Engineer: The target is a TIGR03618 family F420-dependent PPOX class oxidoreductase from Chloroflexota: MTTLDDLDGLLGQNNVVVFTTFRRDGMPQQSLVTVGKMDGGLAFTTRSRNAKAYNLARDPRCAIMLVKPDNRGFAVLDGKAEVQGPHNSDAESLRLRLREVYRIAAGKEHPDWDEYDRVMLEQGRVAVLLRPDRIFARNA

The starting nanobody is: QVQLVESGGGLVQVGGSLRLSCVVSGSSVSSIALGWYRQAPGKRREMVADIFWSGYTEYAGSVKGRFTISRDNAKKTSYLQMNNVKPEDTGVYYCRLVSFSTYWGQGTQVTVSS

Folding the sequences together gives this model.
């Protein structure tokens, strides 16, 4: 059985992944997101006005697909997203969350945290965490 | 529901050492940072140390080099190792968890005696 830790090698090669949410009509909406491993799942930030954020507010079901650079293996993680934003978080906690997602996804400190905070607020950024209920992998 | 339980407080002689522990229990809320704050009578609660999920740490200038914060994610526990304590370190020490909100423990008294 594949665990999240089994995917560390693949994530180290490429942490830009396919993220899937569901539109009101039930059709998938897919986009690329940059993830980091956090608290038993994969996390990223997105603007609150993006389609994926609206979809998750209505329906938290989602999936992440990781593909090997050679396209010969993959992993799919599915579950329900945990979304942190102004609607369910105090401002300082959200600020610290967004910084930490950056640290994990980028693998480094931001050169100007005050500017990062301002931009995240202006963009209405939210943090998304998927702790997978299931991981399916082939040649990953 | 999230609960934070501090332990390890008490009386310690100037120049001595003490180790505080904070166990986090309850729902599986995503934890961003675990920290220690302290409050002396009549003063504002002040940051002592924070440790983030990534391992990044921050310390108050007054404790840097003397105190060390660490965390054990498997046990959902943070530790504050207090070395070379000074009378100024006397106060109630509160564990803090940052998630969607900030959560606080009930506090543990540390008293530095001469």
């Amino acid at each position: 059985m594949t665990t999240l830790d089994d995917l560390d090698g693949l994530l180290g090669q490429n942490n830009v992944v396919v993220f899937t949410t569901f539109r009101r009509d039930g059709m998938p909406q897919q986009s690329l997101v940059t993830v980091g491993k956090m608290d038993g799942g994969l996390a990223f930030t997105t603007r609150s006005r993006n389609a994926k954020a609206y979809n998750l507010a209505r329906d938290p079901r989602c999936a992440i697909m990781l593909v090997k650079p050679d396209n010969r293996g993959f992993a799919v993680l599915d579950g329900k997203a945990e979304v942190q934003g102004p609607h369910n978080s105090d401002a300082e906690s959200l600020r610290l969350r967004l910084r930490e997602v950056y640290r994990i996804a980028a693998g480094k400190e931001h050169p100007d945290w005050d500017e990062y905070d301002r931009v995240m607020l202006e963009q209405g950024r939210v943090a998304v965490l998927l702790r997978p209920d299931r991981i399916f992998a082939r040649n990953a | 529901q999230v609960q934070l339980v501090e332990s390890g407080g008490g009386l310690v002689q100037v120049g001595g050492s003490l180790r505080l522990s904070c166990v986090v229990s309850g729902s599986s809320v995503s934890s961003i940072a675990l920290g220690w704050y302290r409050q002396a009578p009549g003063k504002r609660r002040e940051m002592v140390a924070d440790i983030f999920w990534s391992g990044y740490t921050e310390y108050a200038g007054s404790v840097k080099g003397r105190f060390t914060i660490s965390r054990d994610n498997a046990k959902k526990t943070s530790y504050l190792q207090m070395n070379n304590v000074k009378p100024e370190d006397t106060g109630v020490y509160y564990c803090r968890l940052v998630s969607f909100s900030t959560y606080w423990g009930q506090g543990t008294q540390v008293t530095v005696s001469s």

Analyst: All structures and binding changes here are computed, and none is confirmed by measurement.

Engineer: How does S31N+S54L+Y56D in the binder affect complex formation?

Analyst: It is predicted to be strongly disfavoured, with no reliable pose. Originally, binder Ser54 hydrogen-bonds to target Glu100, and binder Tyr56 rests against target Arg103 and Glu109. Leucine removes a hydroxyl and aspartate brings negative charge near Glu109. Either could hurt, but neither is separated from S31N.

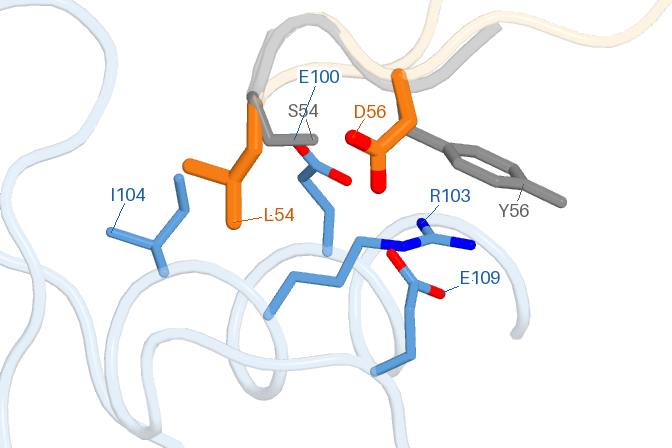
S54L and Y56D overlaid on the earlier pose, with old side chains gray, new ones orange, and target Glu100, Arg103, Ile104 and Glu109 blue. Throughout, dashed lines are the polar contacts of just the one model drawn; a bond that most other predictions lack is treated as absent in the text.

Engineer: Is I32L+T102N a stronger binder than the incumbent?

Analyst: No, it is predicted to be far weaker and cannot be placed confidently. Binder Ile32 sits against target Met38, Arg97 and Glu100, while binder Thr102 only grazes the surface. Leucine's different branching may fit poorly, though either substitution could be responsible.

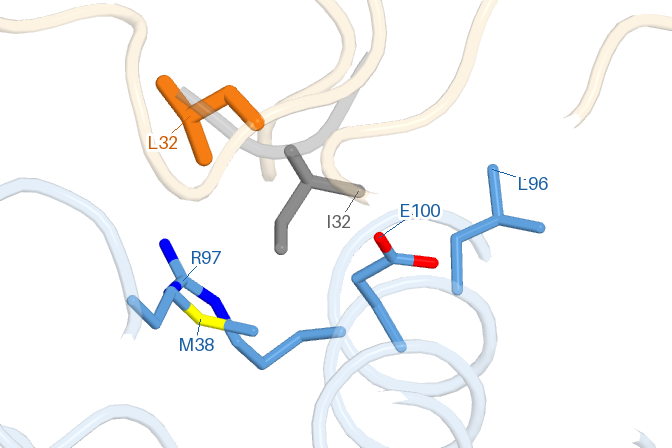
I32L overlaid on the earlier pose, beside target Met38, Leu96, Arg97 and Glu100.

Engineer: Would you expect S99H to help engagement?

Analyst: Yes, it is expected to help, and this candidate becomes the incumbent. In CDR3, His99 keeps the backbone hydrogen bond to target Gln84 and adds a bond to target Arg97, which loses its bond to binder Ser30. Histidine's longer reach may explain the gain.

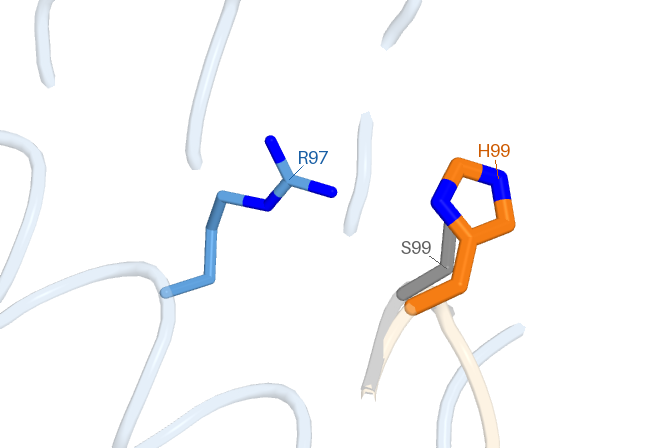
S99H beside target Arg97.

Engineer: Does Y56F+S101K reduce binding?

Analyst: No, predicted binding increases, and both are kept. Binder Phe56 lies against target Arg103 and Glu109 as tyrosine did, so the hydroxyl looks dispensable. Binder Lys101, like serine, only brushes target Asp90 and Ser93. Its charge may complement Asp90, but the contacts single out neither substitution.

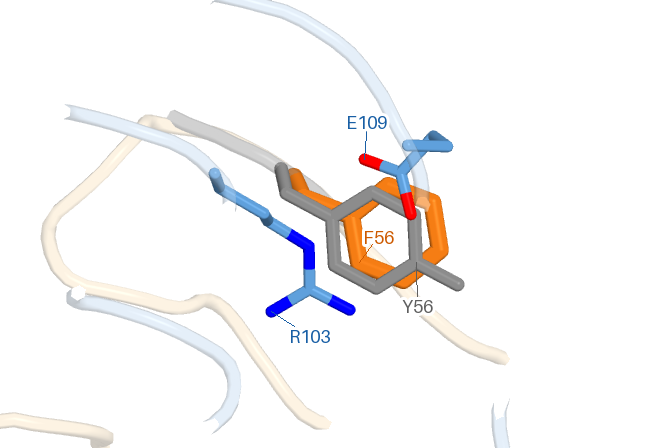
Y56F beside target Arg103 and Glu109.

Engineer: Predict the effect of S31I on complex formation.

Analyst: It is predicted to be disfavoured. Neither residue at this CDR1 position contacts the target steadily. Binder Ser30 regains its bond to target Arg97, but binder Ile32 loses contact with target Met38, suggesting an unhelpful loop shift.

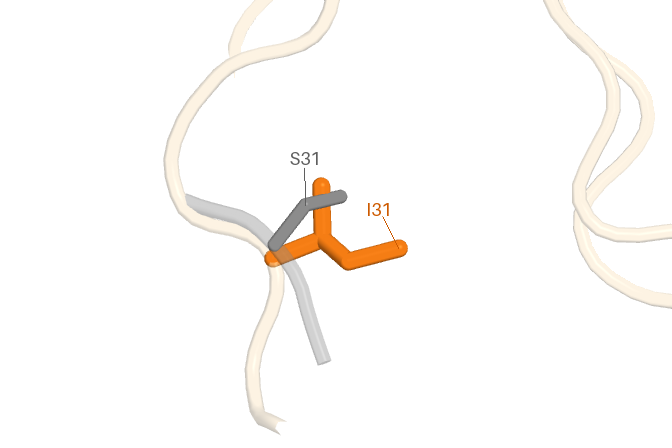
S31I, with no target residue close enough to draw.

Engineer: Is I32R+R96T stronger than the incumbent?

Analyst: No, it is modelled as far weaker, without a dependable pose. I32R puts positive charge near target Arg97, while R96T removes the binder's salt bridge to target Glu92. Both are plausible costs.

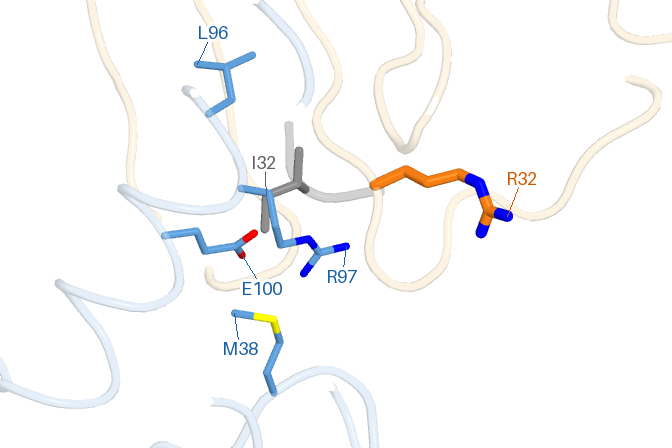
I32R beside target Met38, Leu96, Arg97 and Glu100.

Engineer: Should S54P+F56M help the binder engage?

Analyst: No, it is expected to hinder engagement severely, and no convincing complex emerges. Proline lacks both the hydroxyl and the backbone NH that binder Ser54 can offer target Glu100. Methionine removes the flat ring against target Arg103 and Glu109. Their effects cannot be separated.

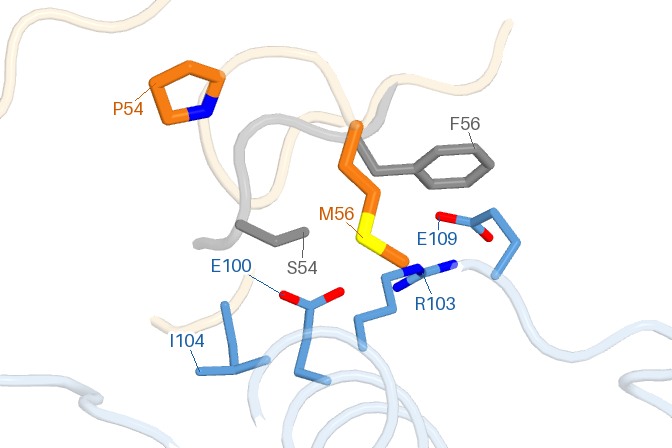
S54P and F56M overlaid on the earlier pose, beside target Glu100, Arg103, Ile104 and Glu109.

Engineer: Does V29P reduce binding?

Analyst: No, predicted binding holds, and the incumbent stays. Neither valine nor proline makes steady contact here. The salt bridge from binder Arg96 to target Glu92 disappears, suggesting it is not essential.

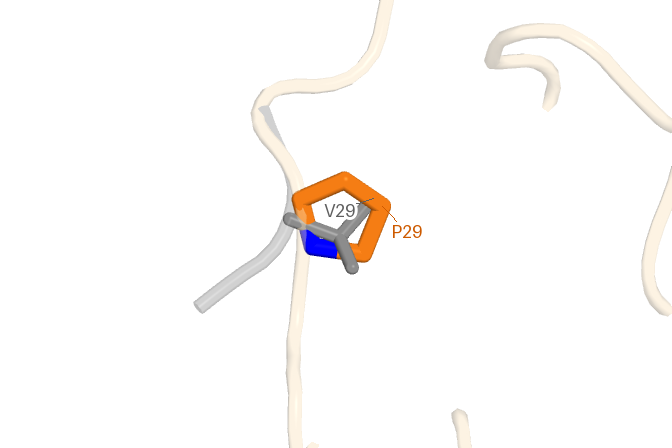
V29P, with no target residue close enough to draw.

Engineer: What does S31I+I32T+H99S do to complex formation?

Analyst: It is predicted to be favoured, and all three carry forward. Binder Ile31 now makes backbone hydrogen bonds to target Asp39 and Arg97. Binder Thr32 trades contact with target Met38 for Leu96 and hydrogen-bonds to Arg97, whose bond to binder position 99 is lost. Since S31I alone was unfavourable, its effect seems to depend on the accompanying substitutions.

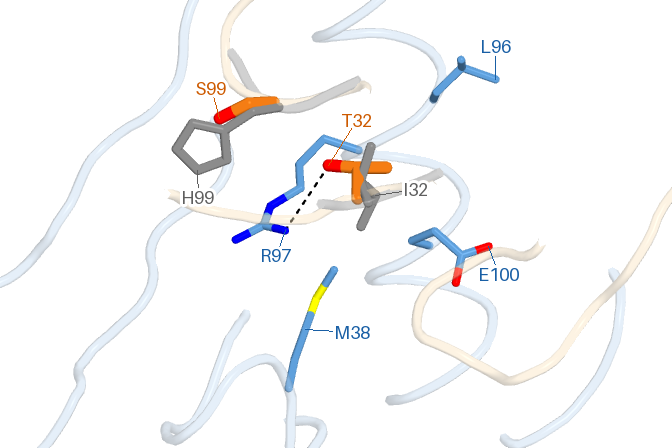
I32T and H99S beside target Met38, Leu96, Arg97 and Glu100.

Engineer: Does V29P make this incumbent a stronger binder?

Analyst: No, it is predicted to be about equivalent and is not adopted. Proline grazes target Glu82, where valine grazed Asp39 and Arg131. Binder Ser30 gains contacts, including a backbone bond to target Arg97 as binder Ile31 loses its own, so the changes may cancel.

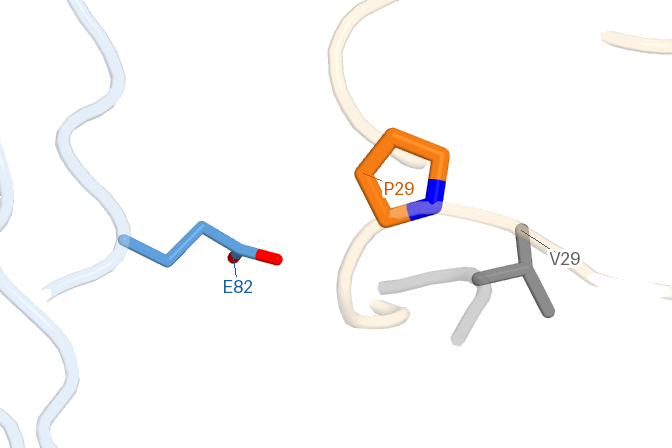
V29P beside target Glu82.

Engineer: Would you expect I31T to help?

Analyst: No, it should greatly hinder engagement, with no trustworthy pose predicted. Binder Ile31 bonds to target Asp39 and Arg97 through its backbone, which threonine shares, so those contacts don't explain it. Perhaps this loop arrangement needs a hydrophobic side chain, although the earlier one accepted serine.

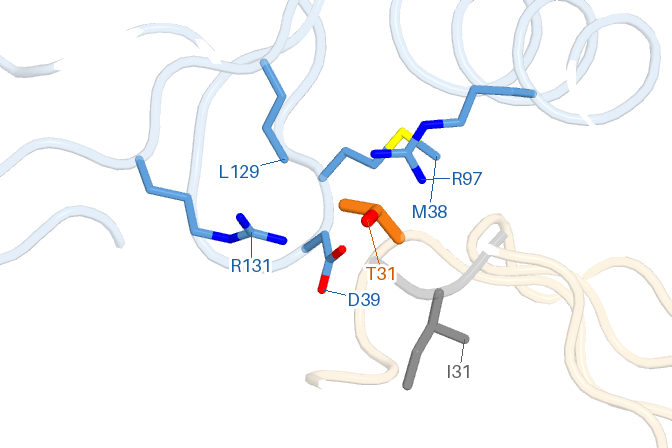
I31T overlaid on the earlier pose, beside target Met38, Asp39, Arg97, Leu129 and Arg131.

Engineer: Does S28T+S54Y+S99T reduce binding?

Analyst: Yes, predicted binding falls sharply and the pose is uncertain. Binder Ser54 bonds to target Glu100 and nestles against Arg103 and Ile104, where tyrosine may be too bulky. Binder Ser28 has no steady contact and Ser99 bonds through its backbone, but the threonines could also contribute.

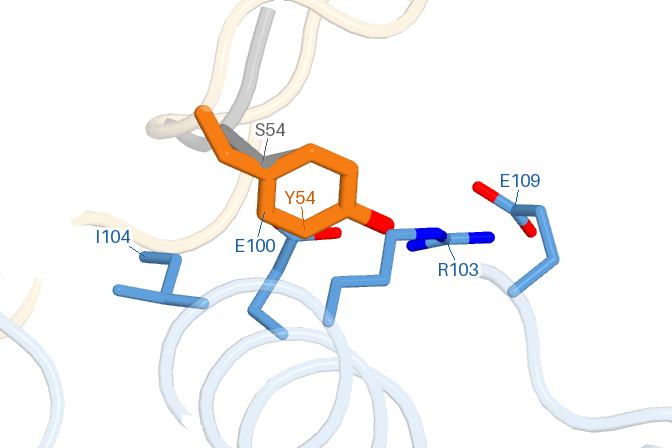
S54Y overlaid on the earlier pose, beside target Glu100, Arg103, Ile104 and Glu109.

Engineer: Predict the outcome of F56Y+S99L+F100Y.

Analyst: Complex formation is predicted to be disfavoured. Binder Tyr56 keeps the same partners, and Tyr100 gains a hydrogen bond to target Glu82 but loses target Val83 and the backbone bond to Ser89. Binder Leu99 loses the bond to target Gln84, while binder Ile31 and Thr32 lose theirs to Arg97. Together, the losses apparently outweigh the gains.

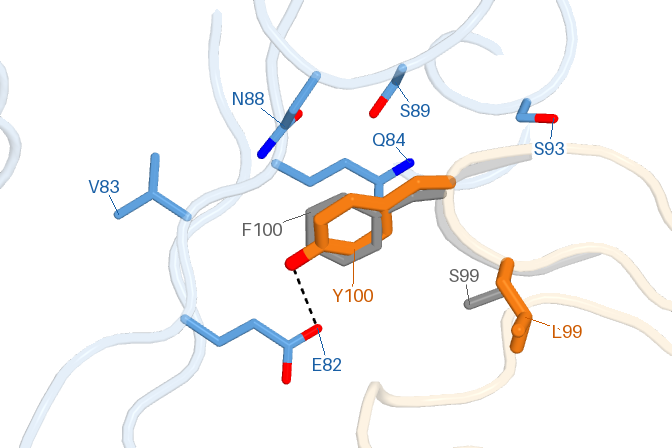
S99L and F100Y beside target Glu82, Val83, Gln84, Asn88, Ser89 and Ser93.

Engineer: Is the T57I candidate stronger than the incumbent?

Analyst: No, computed binding is about the same, so threonine stays. Neither side chain at this CDR2 position holds a target contact. A hydrogen bond appears between binder Thr102 and target Ser93, without evident benefit.

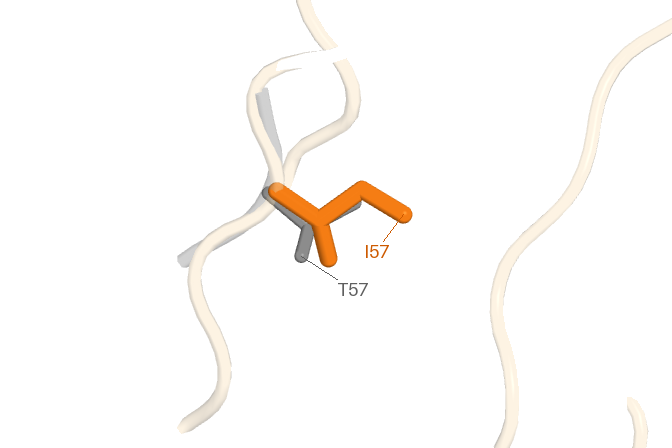
T57I, with no target residue close enough to draw.

Engineer: Would T102S help engagement?

Analyst: Yes, it is predicted to help, and it is kept. Binder Thr102 had a backbone bond to target Asp90, whereas serine only skims Asp90 and Ser93. The backbone bond to target Arg97 passes from binder Ile31 to Ser30, and CDR2 loses contact with target Ile104. These changes don't readily explain the gain.

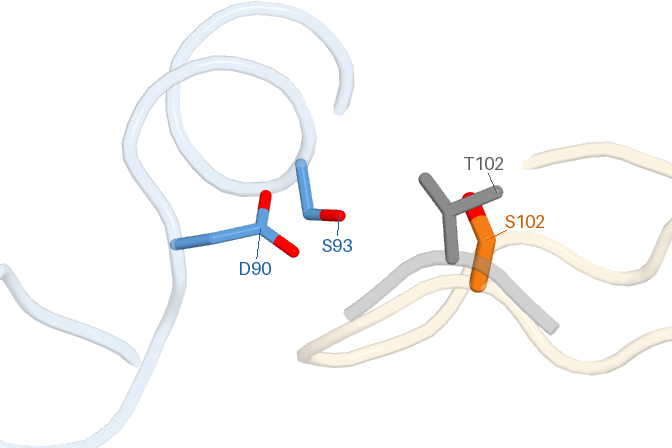
T102S beside target Asp90 and Ser93.

Engineer: Does S99R reduce binding?

Analyst: Yes, the predicted reduction is large. The backbone bond to target Gln84 survives, but binder Ser30 loses its backbone bond to target Arg97. The new arginine may repel Arg97, a problem that serine and a largely neutral histidine would avoid.

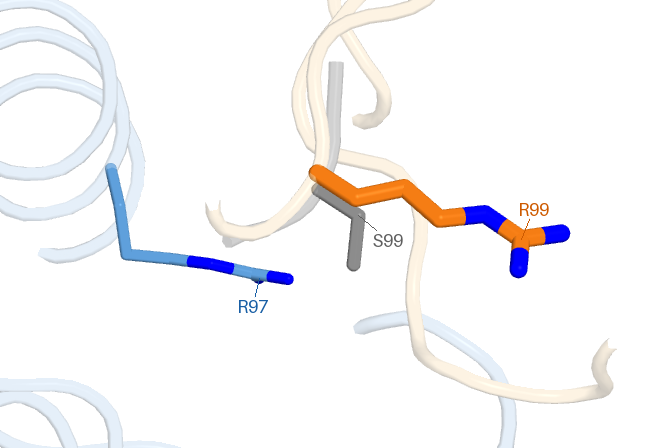
S99R beside target Arg97.

Engineer: How does W53N+V98M affect complex formation?

Analyst: It is predicted to be heavily disfavoured, with no credible pose. Binder Trp53 covers target Met38, Asp39 and Glu100, an area asparagine is unlikely to span. Binder Val98 fits against target Ser93 and Leu96, where methionine may crowd. Either could account for the loss.

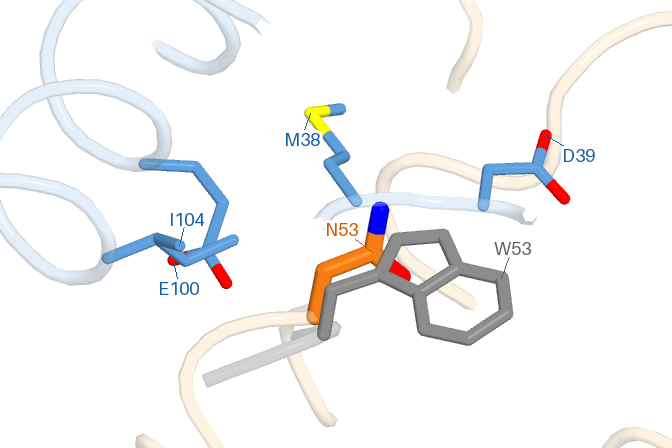
W53N overlaid on the earlier pose, beside target Met38, Asp39, Glu100 and Ile104.

Engineer: Which candidate is best overall?

Analyst: The one carrying S31I+I32T+Y56F+S101K+T102S, predicted to bind far better than the start, with a confidently modelled interface: QVQLVESGGGLVQVGGSLRLSCVVSGSSVSITALGWYRQAPGKRREMVADIFWSGFTEYAGSVKGRFTISRDNAKKTSYLQMNNVKPEDTGVYYCRLVSFKSYWGQGTQVTVSS

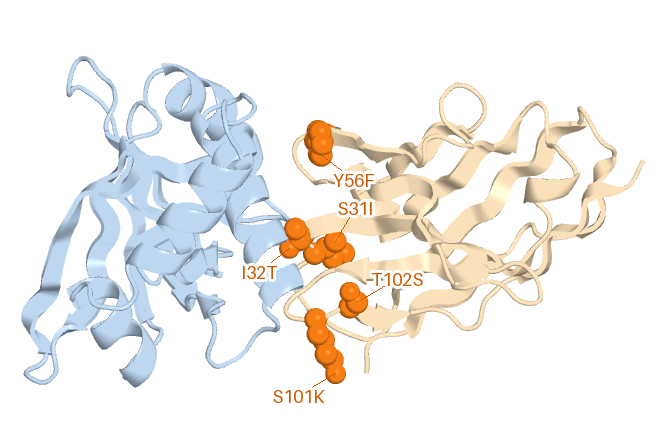
The final complex, with the target pale blue, the binder pale orange and side chains that differ from the start as orange spheres.

Engineer: What does this target want from a binder?

Analyst: In CDR1, the predictions favour small hydroxyl residues, Ser30 and Thr32, bonding to target Arg97, with binder Ile31 when Thr32 and Ser99 are present. In CDR2, they favour aromatic Phe52 and Trp53 and a small Ser54 around target Glu100, plus binder Phe56 against target Arg103 and Glu109.

In CDR3, they favour compact Val98 against target Leu96, binder Ser99 bonding to target Gln84, and binder Phe100 across target Glu82 to Gln84 and Asn88 to Asp90. Binder Lys101 and Ser102 sit at the edge, and binder Arg96 pairs with target Glu92, though not in every well-ranked candidate.

The clearest things to avoid in this binder are arginine at 99 and threonine at 31. Bulk or proline at 54, leucine or arginine at 32, and losing the rings at 53 or 56 also look unfavourable, though that evidence comes only from combined substitutions.